Student: The target is small ribosomal subunit protein bS6 from Candidatus Shapirobacteria.

Target sequence: MKRNYELVVILNSEIKAEEQEETVSRIKKIISSVKGELISAKDWGKKEFTYPINKKPSGVYFLFEYEAEPQTVTLVKQRLQLEEKVVRYLLTVVERRPVKS

Starting nanobody: QVQLVESGGGLVQAGGSLRLSCAASESISSFKTMGWFRQAPGPEREFVATIFRGLPLTYYRNSVKGRFTISRDNAKNTVYLQMNNMKPEDTAVYYCAASGRIGLDDPSEYDYWGQGTQVTVSS

Structure prediction before any mutation:
Amino acid sequence: MKRNYELVVILNSEIKAEEQEETVSRIKKIISSVKGELISAKDWGKKEFTYPINKKPSGVYFLFEYEAEPQTVTLVKQRLQLEEKVVRYLLTVVERRPVKS
Amino acid sequence: QVQLVESGGGLVQAGGSLRLSCAASESISSFKTMGWFRQAPGPEREFVATIFRGLPLTYYRNSVKGRFTISRDNAKNTVYLQMNNMKPEDTAVYYCAASGRIGLDDPSEYDYWGQGTQVTVSS
């Protein structure tokens, strides 16, 4: 059964826009490689971290929403870890809260 | 069902400090995003601050950056907004908001809202 996922990716803020676009393109290919269906991709821009990560004060945030089978989560994470320009990522399932009748 | 209750509002002199609290009826670890918005006279709620579960990010409206700090205490099921060096333009009803998804500064990204607490900054 497919689930909706939210993937936040934080890129190194010191790379050029072209390299950011190439990295975003590779992330989209990772999603499609696991038969994921991309719903949206949002550029949140450069943000300051609450504490330094890899000695950097900021990063460029992207939010991807996609639909895929739950068993693909591990492979997506593994492929994201190979991305040199990705400082950190967070992959979570979209949770729906039931409305009481 | 989720209930959010703000407290800590009131009257403060310009330059003063105030801390707002937002208590949740469920564990705040169940929300990916929590934030504070405010509404002065007018139809729209204005973004103030956002905090996330699992991301190293607190995000602020530019006019409050350096003066306001959002934080969370999972043990007390509470999100805080520490407001320092307050200015008359900070006068508003402050609302706590939460989402089970990842959001940022858009009110439409938030599913649950408190009833608000009045903050008034005297000149």

Tutor: The structures and binding effects here, however plausible, are predicted rather than measured.

Student: The first round changes the binder by Tyr59Gln. In CDR2, Tyr59 rests against the target's Lys47. What happens?

Tutor: Predicted affinity falls, so the starting design remains our reference. No reliable pose emerges, but glutamine may lack the broad surface a ring offers to lysine's carbon chain.

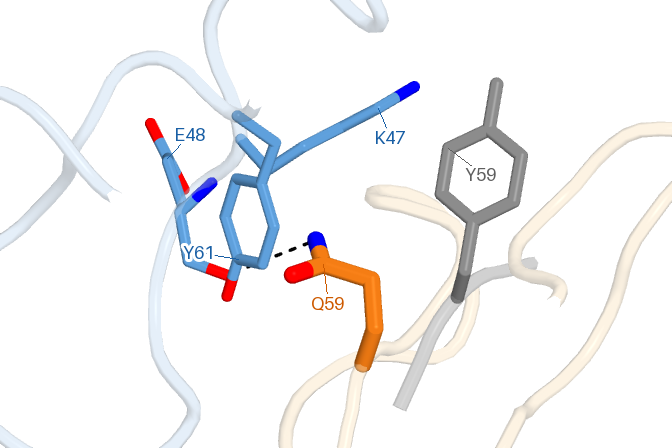
Tyr59Gln near target Lys47, Glu48 and Tyr61, with the old side chain gray, the new one orange and target residues blue. Each close-up shows one of several predicted models, with close polar atoms joined by dashes; only those that persist from model to model count as bonds in the text.

Student: What about Tyr59Gln + Arg101His? Besides the Lys47 contact, that involves CDR3's Arg101, which grazes target Glu6.

Tutor: This is a far poorer predicted binder, with no dependable placement. The drop exceeds that of Tyr59Gln alone, suggesting that the shorter, mostly neutral histidine adds a cost.

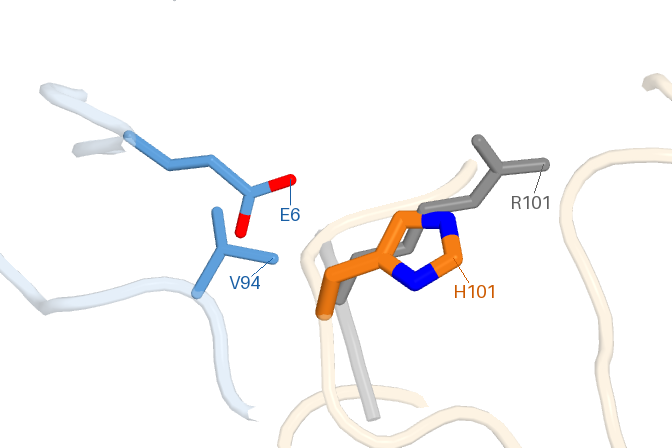
Arg101His beside target Glu6 and Val94.

Student: And Leu55Phe + Leu57Ile in CDR2? Leu55 meets target Val8 and Leu90, while Leu57 meets target Lys47 and Tyr61.

Tutor: Predicted affinity falls, and the new contacts are uncertain. Both replacements are hydrophobic, so shape probably matters, though neither change can be blamed individually.

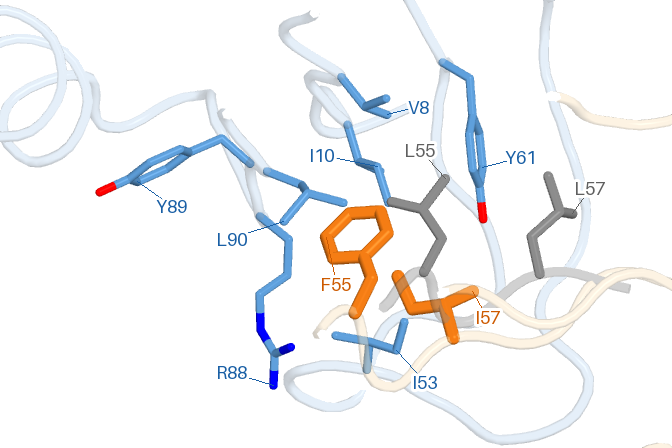
Leu55Phe + Leu57Ile among target residues including Val8, Tyr61 and Leu90.

Student: CDR1's Lys32 forms a salt bridge with target Glu6 and hydrogen bonds with target Thr92 and the Val93 backbone. How does Lys32Leu fare?

Tutor: It makes a poorer predicted binder. Its position on the target is unresolved, but leucine's side chain cannot form those polar bonds, which likely explains the loss.

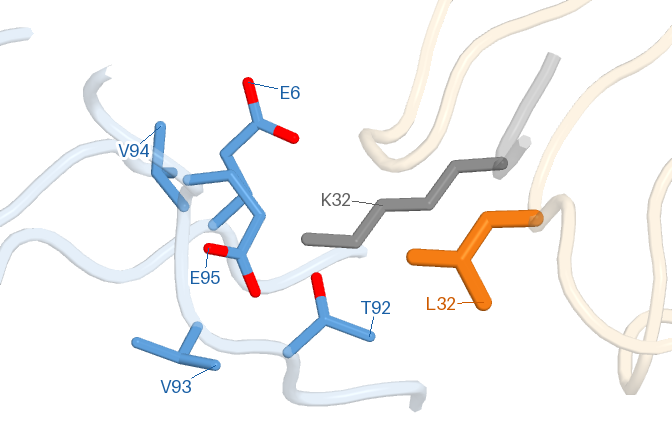
Lys32Leu near target Glu6, Thr92 and Val93.

Student: Gly103 in CDR3 only brushes target Trp44. What does Gly103Arg do?

Tutor: Predicted affinity rises, and this becomes the reference. Arg103 itself just skims target Glu6 and Trp44, but binder Arg101 gains contact with target Val94, and binder Glu109 forms a salt bridge with target Lys42. Replacing flexible glycine may settle the loop, and positive charge may suit the acidic surface nearby.

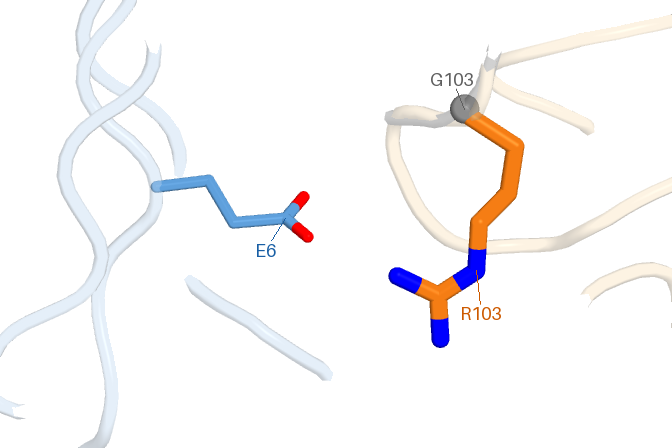
Gly103Arg beside target Glu6.

Student: Back at the binder lysine that bonds to target Glu6, Thr92 and Val93, what about Lys32Arg?

Tutor: Predicted affinity is about unchanged, so lysine stays. Arginine lies against Thr92 without those bonds, and binder Thr58 leaves target Thr50. Binder Glu26 and Tyr112 gain polar bonds to target Arg97, perhaps compensating.

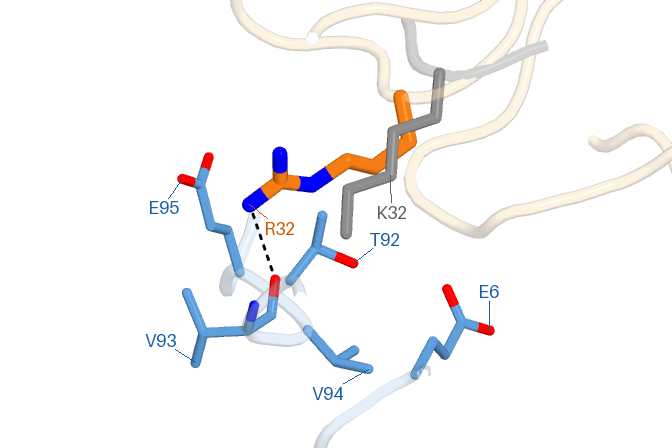
Lys32Arg near target Glu6, Thr92 and Val93.

Student: CDR3's Leu104 leans on target Trp44. What follows from Leu104Gly?

Tutor: A large fall in predicted affinity, without a trustworthy pose. Removing the side chain presumably uncovers the tryptophan ring and loosens the loop.

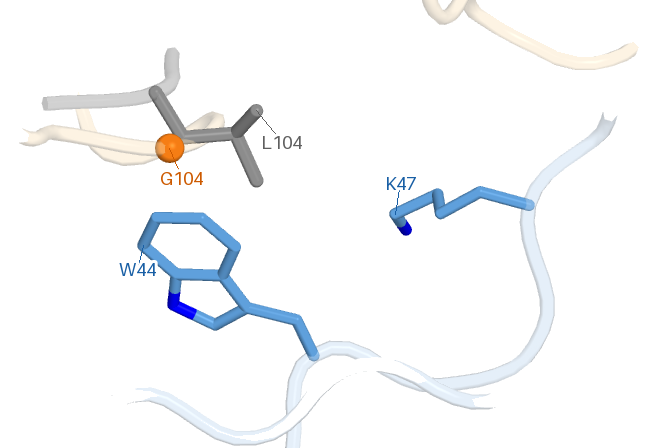
Leu104Gly near target Trp44 and Lys47.

Student: And Leu104Lys, at that same Trp44 contact?

Tutor: That is a poorer predicted binder than the reference. Lysine scarcely reaches Trp44, and although binder Tyr59 now meets that ring, binder Glu109 loses its bridge to target Lys42. A flexible, charged chain seems a weak substitute for leucine's hydrophobic bulk.

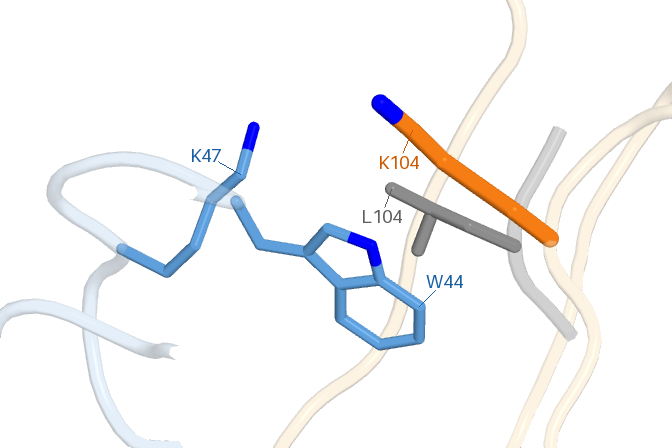
Leu104Lys near target Trp44 and Lys47.

Student: Next is Arg101Tyr + Asp111Arg in CDR3. In the reference, Arg101 touches target Val94 and forms salt bridges with target Glu6 and Glu65. Asp111 has no lasting contact.

Tutor: Predicted affinity holds roughly level, and the reference stands. Tyr101 lies against Glu6 and Val94 without the bridges, and binder Arg111 stays unengaged. Binder Arg103 now bridges to Glu6, which may cover the loss.

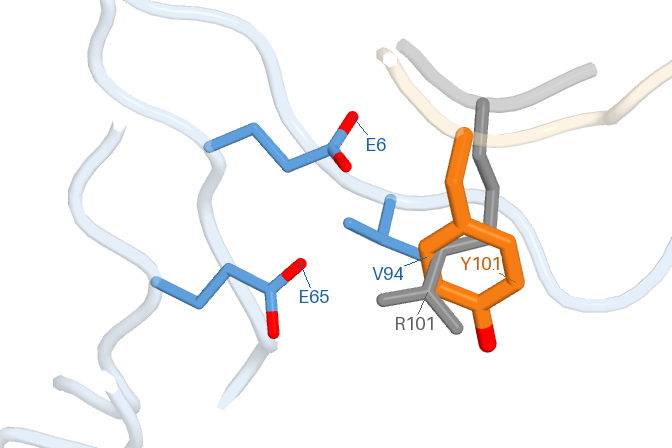
Arg101Tyr beside target Glu6, Glu65 and Val94.

Student: What about Arg53Val, where the CDR2 arginine lightly touches target Leu90?

Tutor: It is about as good a predicted binder, and isn't kept. Valine's contact is equally faint, suggesting a peripheral position. Binder Arg103 gains a bridge to target Glu6, while binder Lys32 loses its bonds to Glu6 and target Thr92.

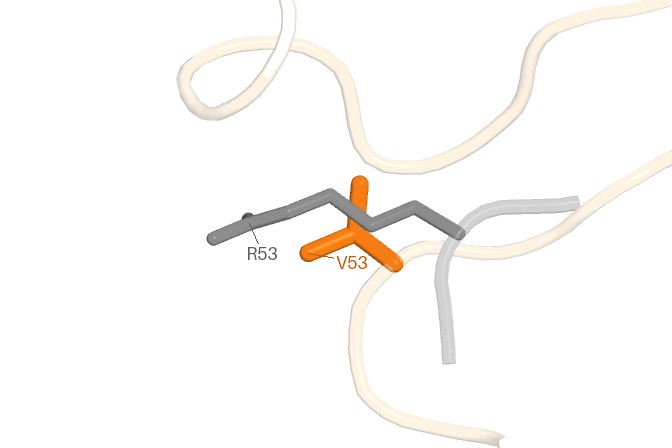
Arg53Val, with no target residue close enough to draw.

Student: Tyr59Phe + Arg101Ser alters the binder's ring on target Lys47 and its arginine on target Glu6, Glu65 and Val94. What is the result?

Tutor: Predicted affinity falls sharply, leaving no clear pose. Serine may be too small to keep the contacts tyrosine preserves at 101, but losing the hydroxyl at 59 could also matter.

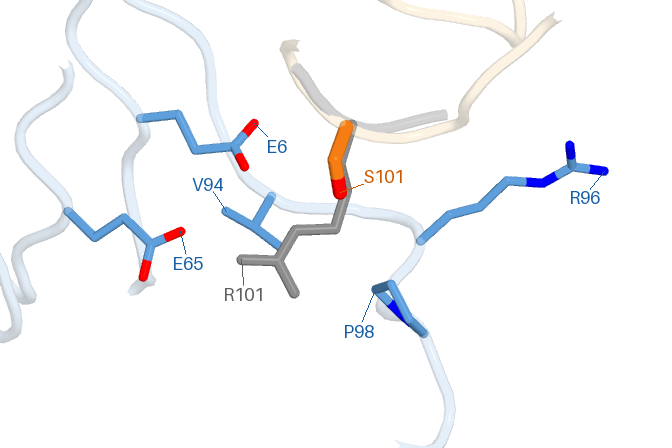
Arg101Ser near target Glu6, Glu65 and Val94.

Student: How about Leu104Val, again at the binder's contact with target Trp44?

Tutor: It gives a much poorer predicted binder that cannot be placed reliably. Valine is shorter and branches near the backbone. Alongside glycine and lysine, it suggests this position needs both reach and hydrophobicity.

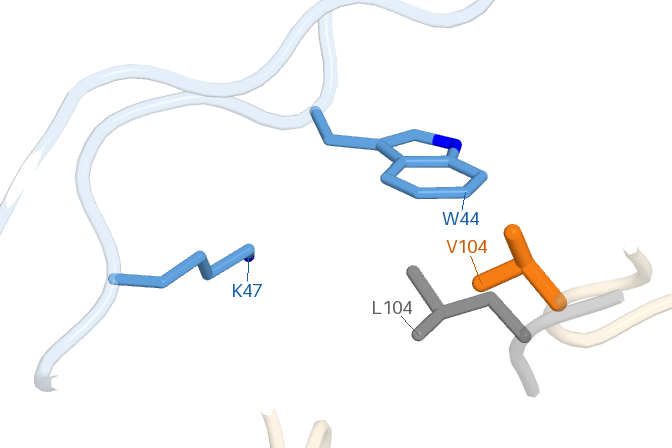
Leu104Val near target Trp44 and Lys47.

Student: Now Gly54Trp + Pro56Thr in CDR2. Gly54 grazes target Leu90. Pro56 sits against target Ile10 and Ile53 and shares a backbone hydrogen bond with target Thr50.

Tutor: Predicted affinity falls. Trp54 covers target Leu90 and Thr92, and binder Thr56, Thr58 and Tyr59 hydrogen-bond to target Arg88, Thr50 and Lys47, respectively. However, proline's contacts vanish, binder Phe52 leaves target Trp44, and binder Leu55 leaves target Val8. The new bonds apparently don't repay the lost hydrophobic fit, and either change could be responsible.

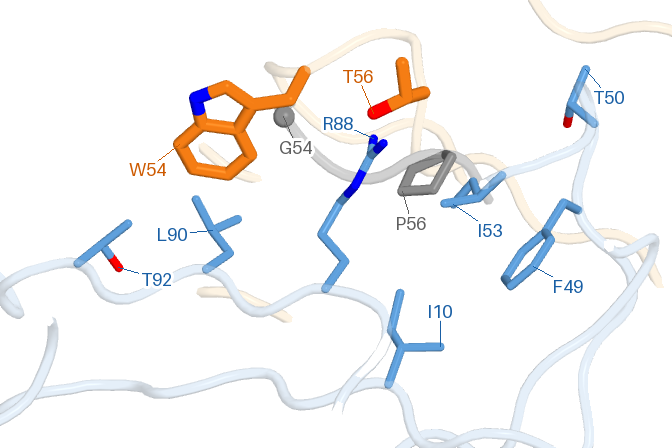
Gly54Trp + Pro56Thr among target residues including Thr50, Ile53, Arg88 and Leu90.

Student: And Gly54Leu + Glu109Asp? That pairs the same glycine by target Leu90 with the CDR3 glutamate bridging to target Lys42.

Tutor: This is a better predicted binder, and both changes enter the reference. Leu54 nestles against Leu90, while Asp109 loses the bridge and binder Thr58 leaves target Thr50. The added hydrophobic contact is a plausible cause, though no variant isolates it.

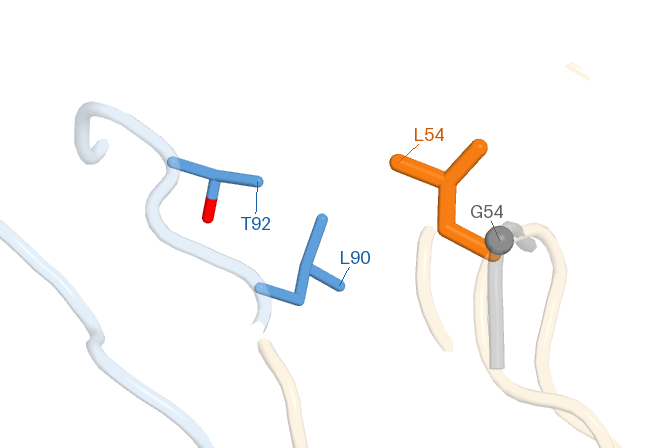
Gly54Leu beside target Leu90 and Thr92.

Student: CDR3's Ser99 makes no consistent target contact. What does Ser99Thr do?

Tutor: Predicted affinity rises, making this the reference. Thr99 also stays off the target, although binder Thr58 regains target Thr50. The contacts offer no direct explanation, but threonine might steady the loop.

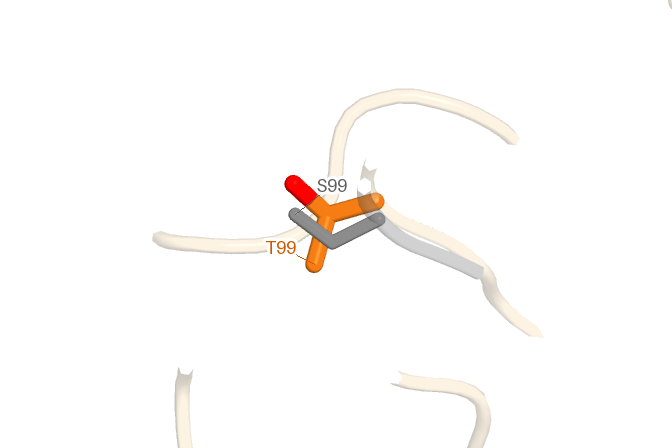
Ser99Thr, with no target residue near enough to show.

Student: What about Ser29Asp + Ile102Glu? CDR1's Ser29 has no stable contact. CDR3's Ile102 fits against target Glu6, Val8, Trp44 and Leu63, and its backbone hydrogen-bonds to Glu6.

Tutor: Predicted affinity stays much the same, so neither is kept. Asp29 remains unengaged. Glu102 keeps the backbone bond and the Glu6 and Val8 contacts, but loses Trp44 and Leu63. Like charges meet between Glu102 and Glu6, and between binder Arg103 and target Lys42. Binder Pro56 gains target Ile10, but that hardly explains the tolerance.

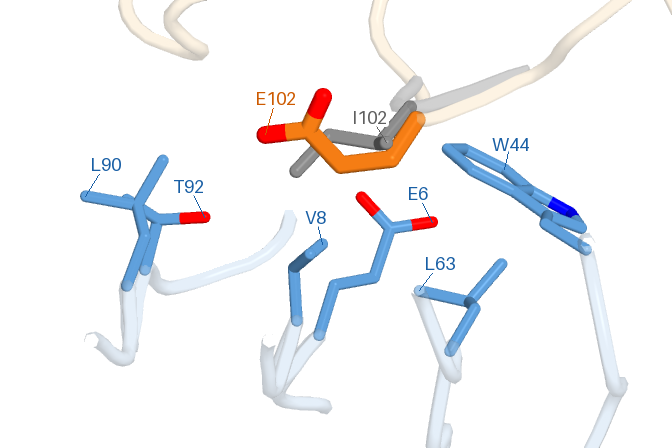
Ile102Glu among target residues including Glu6, Val8, Trp44 and Leu63.

Student: Which design comes out best overall?

Tutor: The one carrying Gly54Leu + Ser99Thr + Gly103Arg + Glu109Asp. It is a far better predicted binder than the start, with moderate confidence in its modelled interface.

Final sequence: QVQLVESGGGLVQAGGSLRLSCAASESISSFKTMGWFRQAPGPEREFVATIFRLLPLTYYRNSVKGRFTISRDNAKNTVYLQMNNMKPEDTAVYYCAATGRIRLDDPSDYDYWGQGTQVTVSS

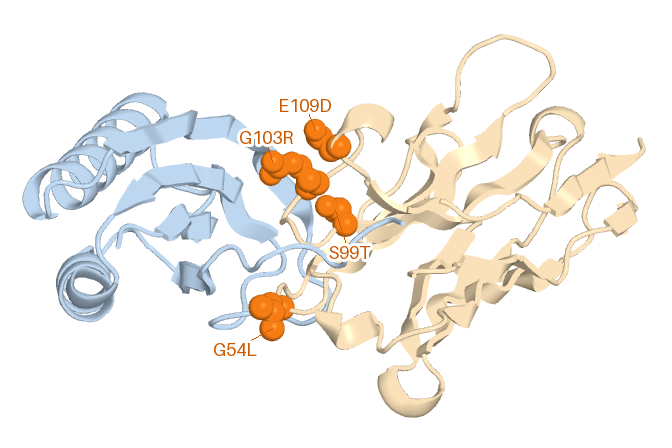
The final complex, with the target pale blue, the binder pale orange and side chains that differ from the start as orange spheres.

Student: So what does this target want from a binder?

Tutor: The predictions favor well-fitted hydrophobic side chains: binder Leu104 and Phe52 on target Trp44, and binder Leu54 and Leu55 on target Leu90. They also favor keeping binder Pro56 by target Thr50 and Ile53, and binder Leu57 and Tyr59 against target Lys47.

Around target Glu6 and Glu65, they favor positive charge from binder Lys32, Arg101 and Arg103, with Arg103 bridging to both glutamates in the final model. There is some latitude, since designs with arginine at 32, tyrosine at 101 or glutamate at 102 hold level. Threonine is preferred to serine at 99, perhaps for loop support.

They argue against shortening or charging binder Leu104, putting leucine at 32 or placing glutamine at 59. More tentatively, because the evidence comes from paired changes, they disfavor histidine or serine at 101 and reshaping binder positions 55 to 57.